# Mutating a minibinder against a PRC-barrel protein

The target is a PRC-barrel domain-containing protein from Actinomycetes.

Target sequence: MLFSEATGRKVVSTETATSVGVVADYVVDPTLPGVVALTLAKTAGQGSTLPWPGITAFGADAVTVSTAAAVVAPDARLVELAGKSHALVGKRVLSTAGVALGSVLDVDFDPGSGRLAALLLAGGPIDATRLLGVGSYAAIVRA

Starting binder sequence: SLDDTVSVVEAASDKHPVIFVEFSGGNKYWVVYDKEEKKFVIAASTGNDKPSPEQKEKIKEIVKKLR

Computed backbone of the complex, before any changes:
Amino acid sequence: MLFSEATGRKVVSTETATSVGVVADYVVDPTLPGVVALTLAKTAGQGSTLPWPGITAFGADAVTVSTAAAVVAPDARLVELAGKSHALVGKRVLSTAGVALGSVLDVDFDPGSGRLAALLLAGGPIDATRLLGVGSYAAIVRA
Amino acid sequence: SLDDTVSVVEAASDKHPVIFVEFSGGNKYWVVYDKEEKKFVIAASTGNDKPSPEQKEKIKEIVKKLR
């Protein structure tokens, strides 16, 4: 599943059958590598962060949670990984050999686990297991 | 791994030197030469790419020793 495909998808509480927000962004831990939380827009209540374990199903039509309480304020680790400085889409990619590989156009992830499968660049996909780190200047991949 | 493990890449005209720095029990950092700004920058991390002031100073020392 691509980040571009999942963005804007409704998040629904199965307890109440109501919307709790929409997928706006992705919090990636580069050490996994994987999506460890979603950042939601159009939320009401206690925050805008949906930690991955709080997801019941990442479906084609909706992301489901059991309760609206799954949407929380981020913990310290999630704050560290969140924000535009860590966004992968549009990020410059450098290898550990110092080679510029282009910019990330999209990201392919497993909606069952949150694991990243590939970074999609103009030159083709890069296996996401090569991802080492993300920052304001670049994403670093293993050569 | 070592506290200040460093990977140095030979600079080519179209390559960026990449220096790897790891602090014990902490985040890993990748430092690159920004040709436009003409300085080394902390480009990426396993977490936040804004290390503590003490870690930043240590990174500067490592970069100087390996140039």
């Amino acid at each position: 599943m691509l980040f571009s495909e999942a963005t804007g998808r409704k998040v629904v509480s199965t307890e109440t059958a109501t919307s709790v927000g929409v997928v706006a962004d992705y919090v990636v831990d580069p050490t996994l590598p994987g999506v460890v939380a979603l950042t939601l827009a159009k939320t009401a209540g206690q925050g805008s962060t949906l930690p991955w374990p709080g997801i019941t199903a990442f479906g084609a039509d909706a992301v489901t949670v059991s309760t609206a309480a799954a949407v929380v304020a981020p913990d310290a680790r999630l704050v560290e990984l969140a924000g535009k400085s860590h966004a992968l889409v549009g990020k410059r990619v450098l290898s550990t050999a110092g080679v510029a590989l282009g910019s990330v156009l999209d990201v392919d992830f497993d909606p069952g686990s949150g694991r990243l499968a590939a970074l999609l660049l103009a030159g083709g996909p890069i296996d996401a297991t090569r991802l080492l780190g993300v920052g304001s200047y670049a994403a670093i991949v293993r050569a | 791994s070592l506290d200040d493990t460093v990977s140095v890449v030979e600079a080519a005209s179209d390559k960026h030197p990449v220096i790897f720095v790891e602090f014990s029990g902490g985040n890993k950092y990748w430092v690159v030469y920004d040709k436009e700004e003409k300085k080394f920058v902390i480009a990426a991390s396993t977490g936040n790419d804004k290390p503590s002031p003490e870690q930043k100073e240590k990174i500067k020392e490592i970069v100087k020793k390996l140039r």

All structures and binding effects described here are computed predictions, not measurements.

## The binder's strands and the target's Leu132–Ile140 segment

In the binder's third strand, Asn27 hydrogen-bonds to target Glu80, and Val32 rests against target Leu94 and Tyr137. Is predicted binding increased, decreased or unchanged by p.Asn27Asp + p.Val32Ala?

Increased, and this mutant becomes the parent sequence, on which further mutations are made. Ala32 still meets Tyr137, while Asp27 has no lasting contact, perhaps because Glu80 shares its charge. These losses do not explain the gain.

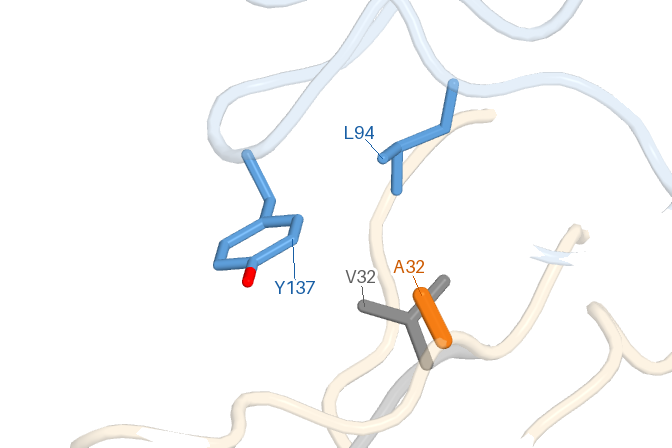
Binder mutation p.Val32Ala beside target Leu94 and Tyr137, with the old side chain gray, the new one orange and target residues blue. These views use one predicted model apiece and draw its polar contacts as dashes; the text follows the consensus of the predictions, so the two can differ.

In the binder's fourth strand, Ala44 nestles against target Gly133, Val134 and Ile140, and Ser45 shares a backbone hydrogen bond with Val134. Would p.Ala44Gly + p.Ser45Ala strengthen predicted binding?

No, it would weaken greatly, and no reliable complex emerges. Glycine removes a packing methyl group and adds flexibility, which may loosen the strand, though either mutation could be responsible.

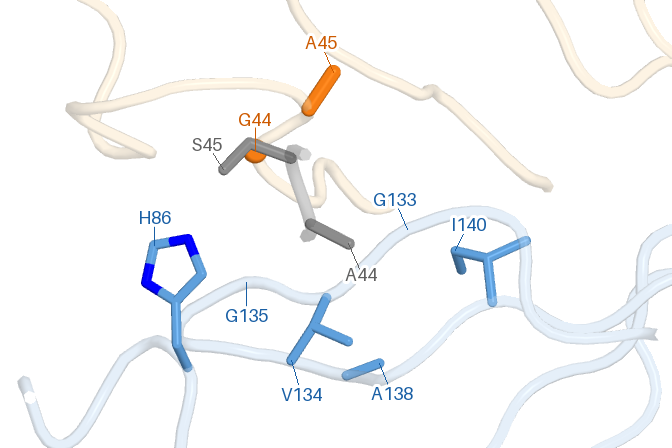
Mutations p.Ala44Gly + p.Ser45Ala with target Gly133, Val134 and Ile140.

Binder Ala12 grazes target Ala97, while Glu54, in the binder's helix, has no regular target partner. Is p.Ala12Lys + p.Glu54Lys expected to harm binding?

No, a benefit is predicted, and both mutations join the parent sequence. Neither lysine holds a steady contact. Added positive charge might suit the target's acidic residues at a distance, but the contacts offer no explanation.

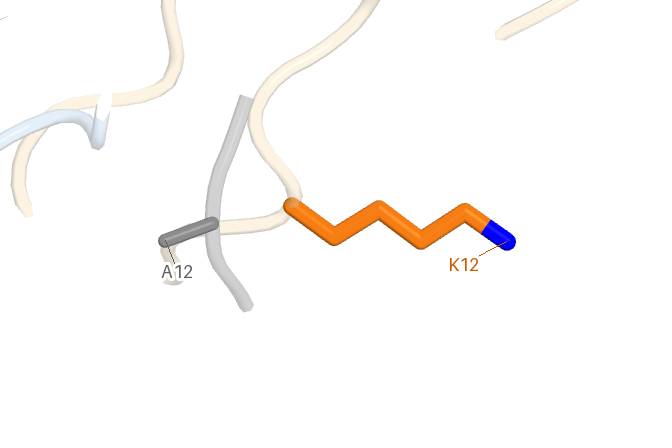
Mutation p.Ala12Lys, with the old binder overlaid on the new pose and no target residue close enough to draw.

Binder Ser45 bonds to the backbone of target Val134, and binder Gly47, in the following loop, brushes target Arg77, Glu80, Leu81 and His86. Does p.Ser45Val + p.Gly47His reduce computed affinity?

Yes, sharply. Val45 loses the backbone bond, His47 only skims target Thr31, and binder Thr46 lets go of Thr31 and Arg77. Larger side chains may push this stretch out of position.

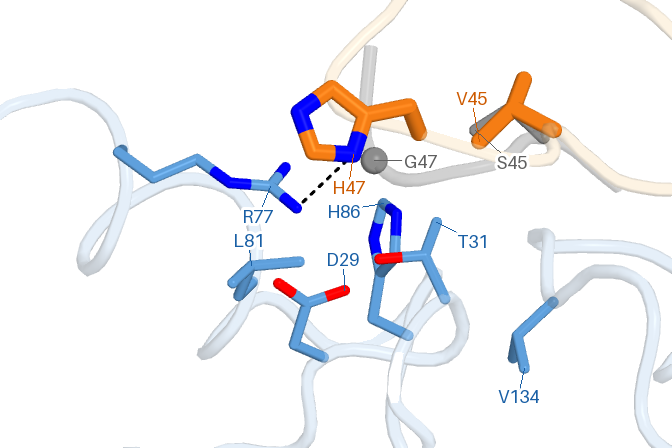
Mutations p.Ser45Val + p.Gly47His with target Thr31, Arg77, His86 and Val134.

Binder Ala32 touches target Tyr137, and binder Ala44 meets target Val134 and Ile140. Is the binder improved by p.Ala32Glu + p.Ala44Gly?

It appears not; predicted binding is far worse, with no convincing placement on the target. A charge against the aromatic ring, a missing methyl group at position 44, or both may be to blame.

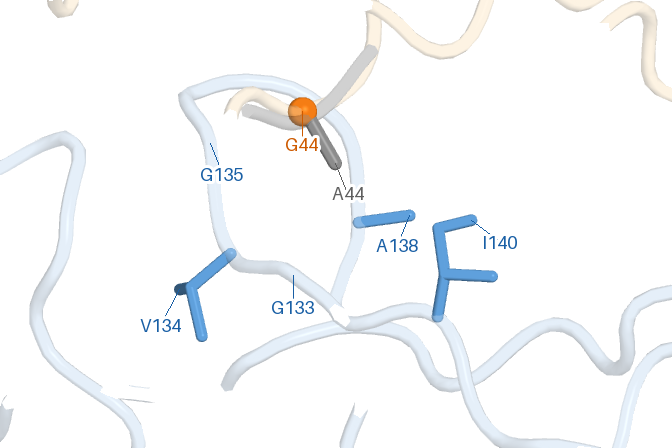
Mutation p.Ala44Gly overlaid on the earlier pose, with target Gly133, Val134 and Ile140.

His16, in the binder's second strand, lies against target Gly98 and Ala100, while binder Ser45 pairs with target Val134. Does modelled binding rise, fall or hold with p.His16Gly + p.Ser45Ala?

It falls steeply, and the binder's position becomes uncertain. Removing the histidine ring plausibly costs packing. Alanine can still make backbone bonds, so its part is less clear.

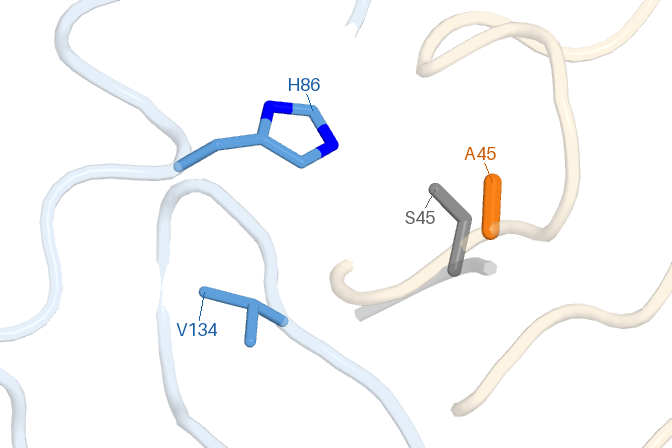
Mutation p.Ser45Ala overlaid on the earlier pose, with target His86 and Val134.

## Around target Tyr137 and the Gly98 loop

Binder Val18 lightly contacts target Leu94, Ser95 and Gly98, and binder Asp34 leans on target Tyr137. If the binder carried p.Val18Leu + p.Asp34Pro, would predicted binding get stronger?

No, it would be much weaker. Leu18 settles against Leu94, but Pro34 scarcely reaches Tyr137, and binder Thr46 loses its bond to target Arg77. Proline lacks a backbone amide hydrogen and may distort the third strand.

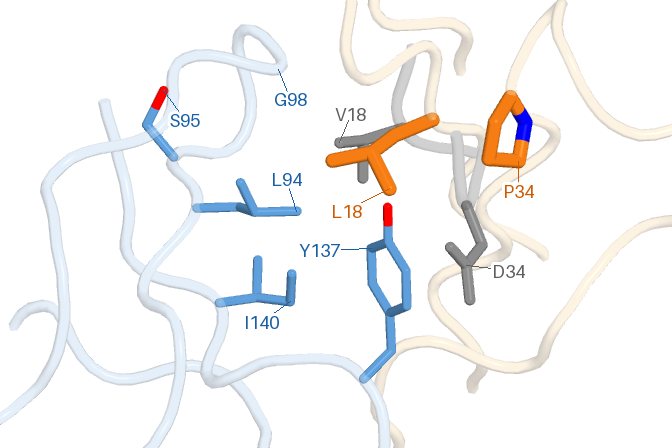
Mutations p.Val18Leu + p.Asp34Pro with target Leu94, Ser95, Gly98 and Tyr137.

Neither Pro17, in the binder's second strand, nor its terminal Arg67 steadily touches the target. Is p.Pro17Asp + p.Arg67Gln predicted to be harmful?

No, computed binding improves, and this mutant becomes the parent sequence. The new residues also lack steady contacts, but binder His16 now packs against target Tyr137, and both His16 and binder Asp34 hydrogen-bond to it. Replacing proline may let the strand settle, although the mutations are not tested separately.

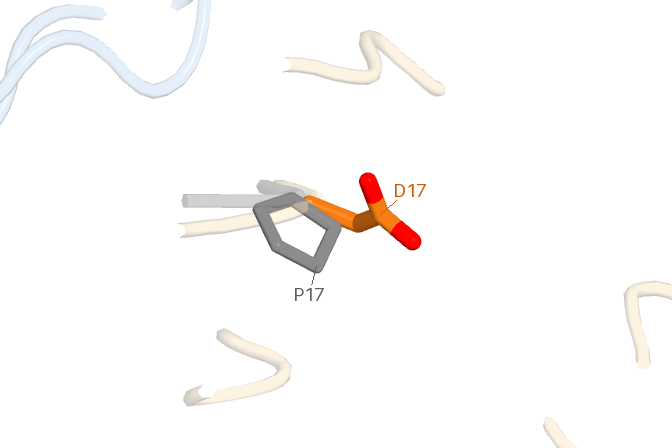
Mutation p.Pro17Asp, with no target residue near enough to draw.

Ser7 and Lys39, in the binder's first and fourth strands, have no lasting target contacts. Does p.Ser7Ala + p.Lys39Arg lower predicted affinity?

No, it stays about the same, and the parent sequence is kept. Ala7 gains no partner, Arg39 only grazes target Tyr137, and binder Asp49 trades target Ser85 for Gly135 and Ser136, perhaps an even exchange.

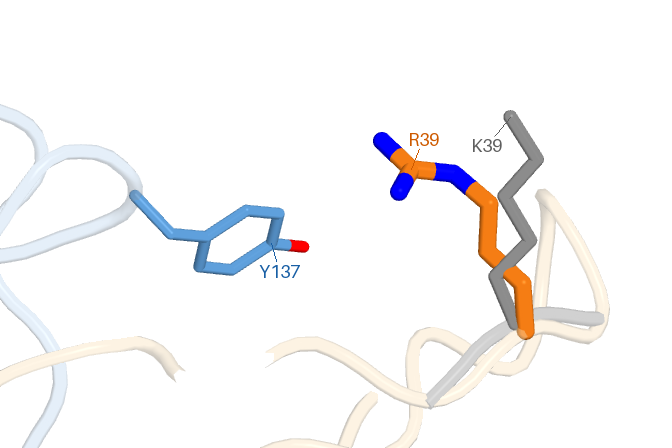
Mutation p.Lys39Arg with target Tyr137.

Binder loop residue Ser13 sits against target Gly98 and hydrogen-bonds to its backbone, while binder Asp34 touches and bonds to target Tyr137. Does p.Ser13Ala + p.Asp34Gly make a better binder?

Apparently not; modelled binding worsens greatly, without a dependable complex. Both replacements remove hydrogen-bonding side chains, which may release two anchors at once.

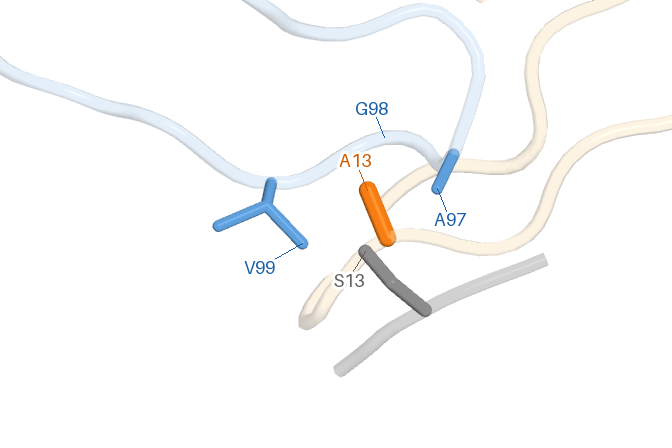
Mutation p.Ser13Ala overlaid on the earlier pose, with target Ala97, Gly98 and Val99.

## The strand pairing and the packing beside it

Trp30, in the binder's third strand, covers target Leu132, Gly133 and Ile140, and binder Ser45 pairs with target Val134. Does p.Trp30Ile + p.Ser45Trp leave expected binding increased, decreased or unchanged?

Greatly decreased. The mutant cannot be placed with confidence. Isoleucine probably covers less of the nonpolar patch than the broad indole ring, and tryptophan may fit poorly where serine sat.

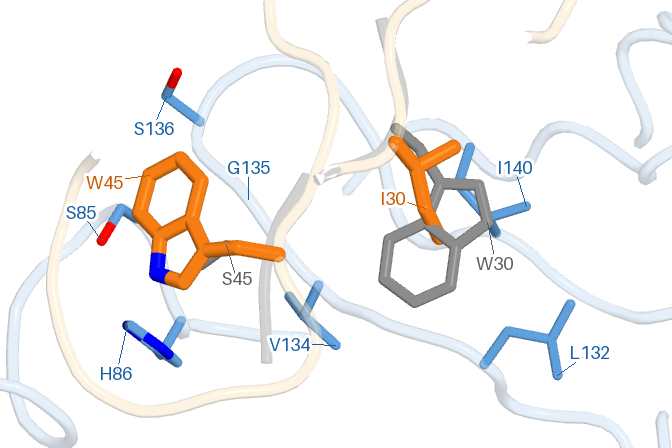
Mutations p.Trp30Ile + p.Ser45Trp with target His86, Leu132, Val134 and Ile140.

Val41, in the binder's fourth strand, rests on target Tyr137, and binder Asp49 hydrogen-bonds to target Ser85. Would computed binding be tighter with p.Val41Met + p.Asp49Asn?

No, far weaker. Met41 still meets Tyr137, but Asn49 has no steady partner, and binder Ala43 loses its backbone bonds to target Tyr137 and Ala138. The longer methionine may pry the paired backbones apart, and the lost loop bond may also matter.

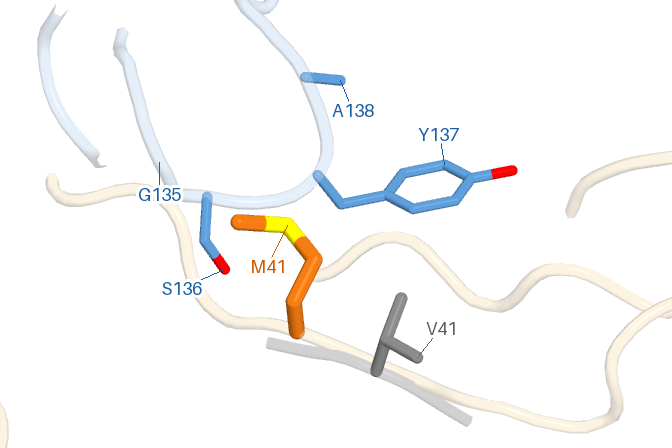
Mutation p.Val41Met with target Ser136, Tyr137 and Ala138.

Binder His16 and Asp34 both touch and hydrogen-bond to target Tyr137, and His16 also contacts target Leu94 and Gly98. Is p.His16Phe + p.Asp34Ile likely to hurt binding?

Yes, the predicted harm is large, and no trustworthy arrangement is found. Neither new side chain can hydrogen-bond, suggesting that nonpolar contact alone does not satisfy this tyrosine.

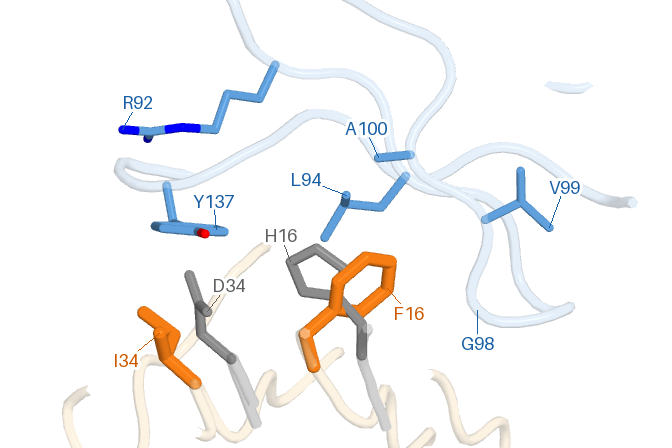
Mutations p.His16Phe + p.Asp34Ile with target Leu94, Gly98 and Tyr137.

Binder Asp34 bonds to target Tyr137, while binder Ala44 fits against target Gly133, Val134 and Ile140. Does p.Asp34Ala + p.Ala44Ser reduce modelled affinity?

Yes, severely, leaving the bound geometry unresolved. The pair removes a hydrogen-bond partner and brings a hydroxyl to a largely nonpolar spot, and either could be costly.

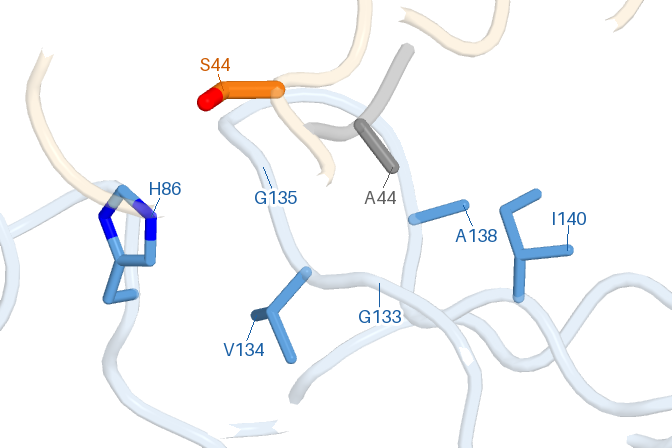
Mutation p.Ala44Ser overlaid on the earlier pose, with target Gly133, Val134 and Ile140.

Binder His16 spans target Leu94, Gly98 and Tyr137, and binder Trp30 spans target Leu132, Gly133 and Ile140. Is the design improved by p.His16Phe + p.Trp30Tyr?

It seems not; predicted binding drops a long way. Phe16 loses Tyr137, Tyr30 loses Gly133, and binder Ala43 gives up its backbone bond to Tyr137. Ring shape and polarity appear to matter, since both positions remain aromatic.

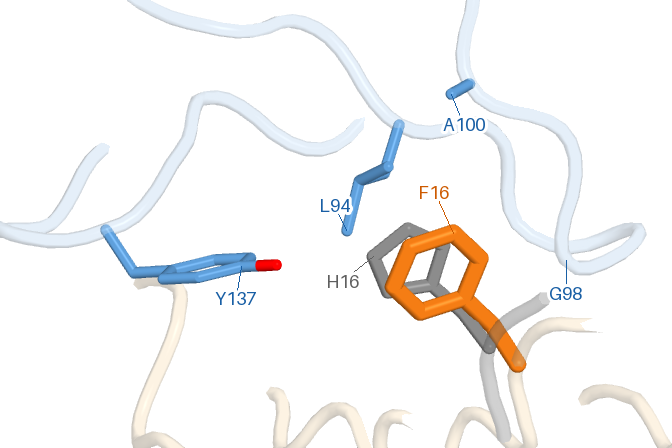
Mutation p.His16Phe with target Leu94, Gly98, Ala100 and Tyr137.

## The flanking loops and the binder's fourth strand

Binder Ala11 lies against target Ala97, and binder Val41 against target Tyr137. Is computed binding raised, lowered or unaltered by p.Ala11Lys + p.Val41Leu?

Lowered substantially, with no reliable bound structure. Both side chains grow and may crowd close contacts, which would agree with the earlier methionine mutant at position 41.

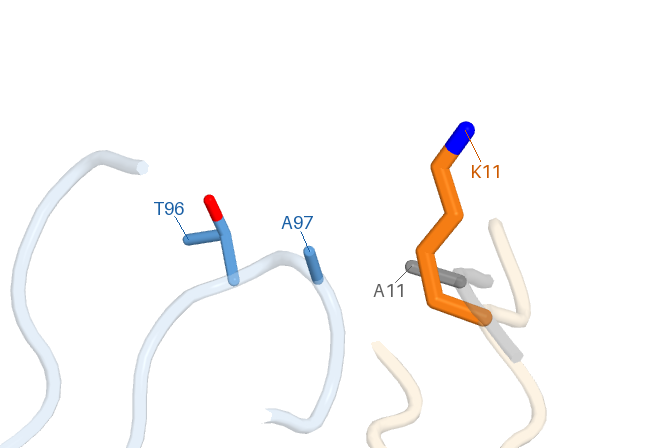
Mutation p.Ala11Lys with target Thr96 and Ala97.

Binder Ala44 contacts target Gly133, Val134 and Ile140, and the backbone of binder Gly47 hydrogen-bonds to target His86. Would p.Ala44Ser + p.Gly47His give stronger predicted binding?

No, much weaker, and the complex is ill defined. Each mutation has already appeared in another poor mutant, which suggests, without proving, a preference for alanine at 44 and a small, flexible residue at 47.

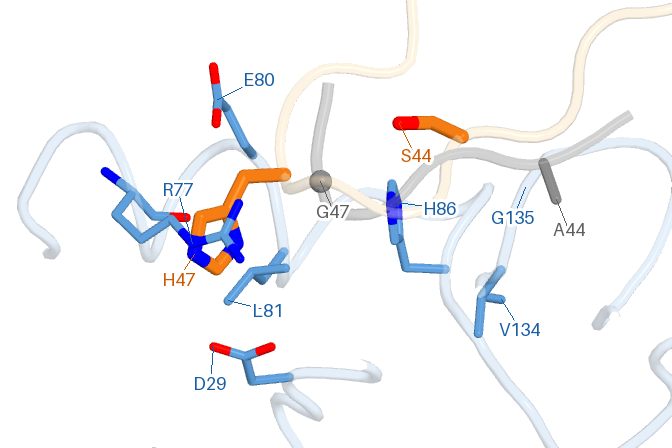
Mutations p.Ala44Ser + p.Gly47His overlaid on the earlier pose, with target Arg77, His86 and Val134.

Binder His16 engages target Leu94, Gly98 and Tyr137, whereas Lys64, in the binder's helix, makes no steady contact. Is p.His16Gly + p.Lys64Glu expected to damage binding?

Yes, heavily. Neither new residue holds the target, binder Ser13 loses Gly98, and binder Val18 loses Leu94. The histidine may brace this whole side, though the charge reversal at 64 could contribute.

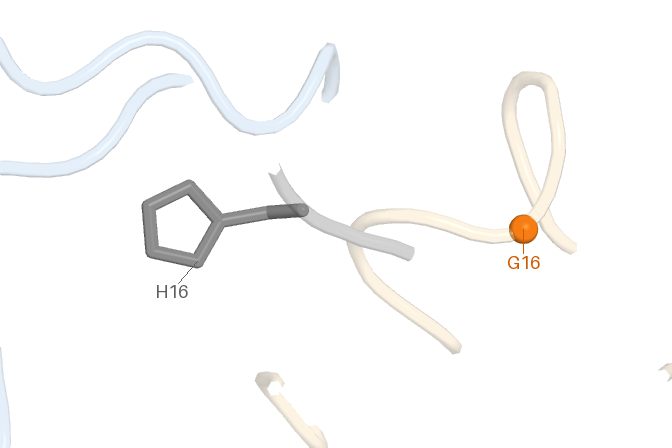
Mutation p.His16Gly, with the old binder overlaid on the new pose and no target residue close enough to draw.

Binder Ala43 touches target Tyr137 and pairs with the backbones of Tyr137 and Ala138, as binder Ser45 does with target Val134. Does p.Ala43Glu + p.Ser45Leu reduce predicted affinity?

Yes, by a wide margin, and no credible docking remains. Bulkier side chains, one of them charged, may keep the backbones from coming close enough to pair.

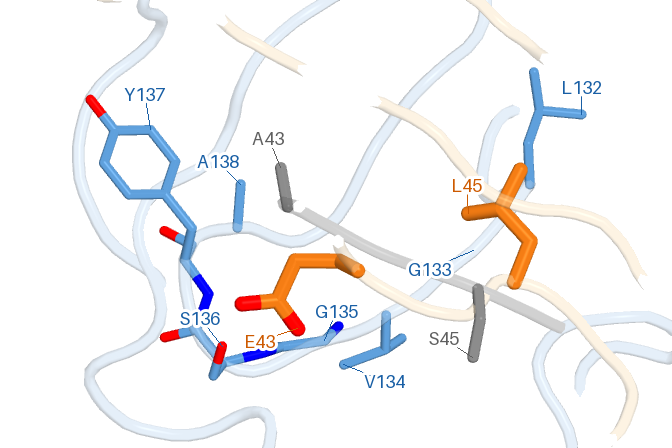
Mutations p.Ala43Glu + p.Ser45Leu overlaid on the earlier pose, with target Val134, Tyr137 and Ala138.

## The whole interface

The best design carries p.Ala12Lys + p.Pro17Asp + p.Asn27Asp + p.Val32Ala + p.Glu54Lys + p.Arg67Gln. Its interface is confidently modelled, and it is predicted to bind far better than the starting binder.

Final binder sequence: SLDDTVSVVEAKSDKHDVIFVEFSGGDKYWVAYDKEEKKFVIAASTGNDKPSPKQKEKIKEIVKKLQ

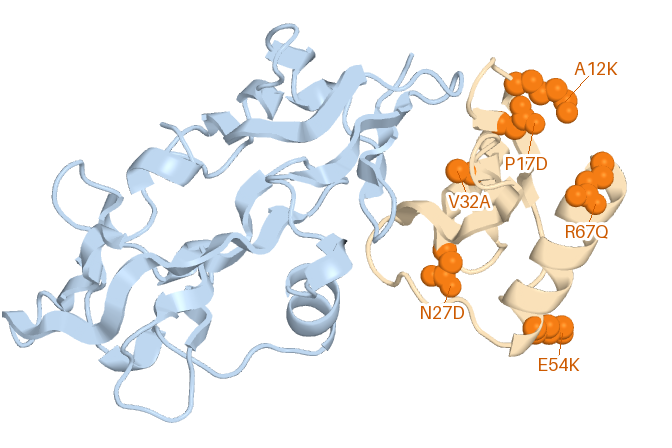
The final complex, with the target pale blue, the binder pale orange and side chains that differ from the start as orange spheres.

The predictions favor a binder strand whose positions 43 and 45 pair with the backbone of target Tyr137, Ala138 and Val134. Small residues suit this stretch of the binder: Ala43, Ala44 and Ser45, followed by a loop in which Gly47 reaches target His86. Alongside, the broad ring of binder Trp30 covers target Leu132, Gly133 and Ile140.

Around target Tyr137, they favor compact nonpolar binder residues, Ala32 and Val41, together with the hydrogen-bonding His16 and Asp34. Binder Ala11, Ser13 and Val18 extend the interface to target Ala97, Gly98 and Leu94, respectively.

Because the mutations come in pairs, preferences at single positions remain inferences. The predictions argue against extra bulk at binder positions 41, 43, 45 and 47, alanine at 45, glycine or serine at 44, a smaller side chain at 30, and loss of the polar groups at 13, 16 and 34. They favor keeping this core and exploring around it, since every retained mutation except p.Val32Ala leaves a residue without steady target contact.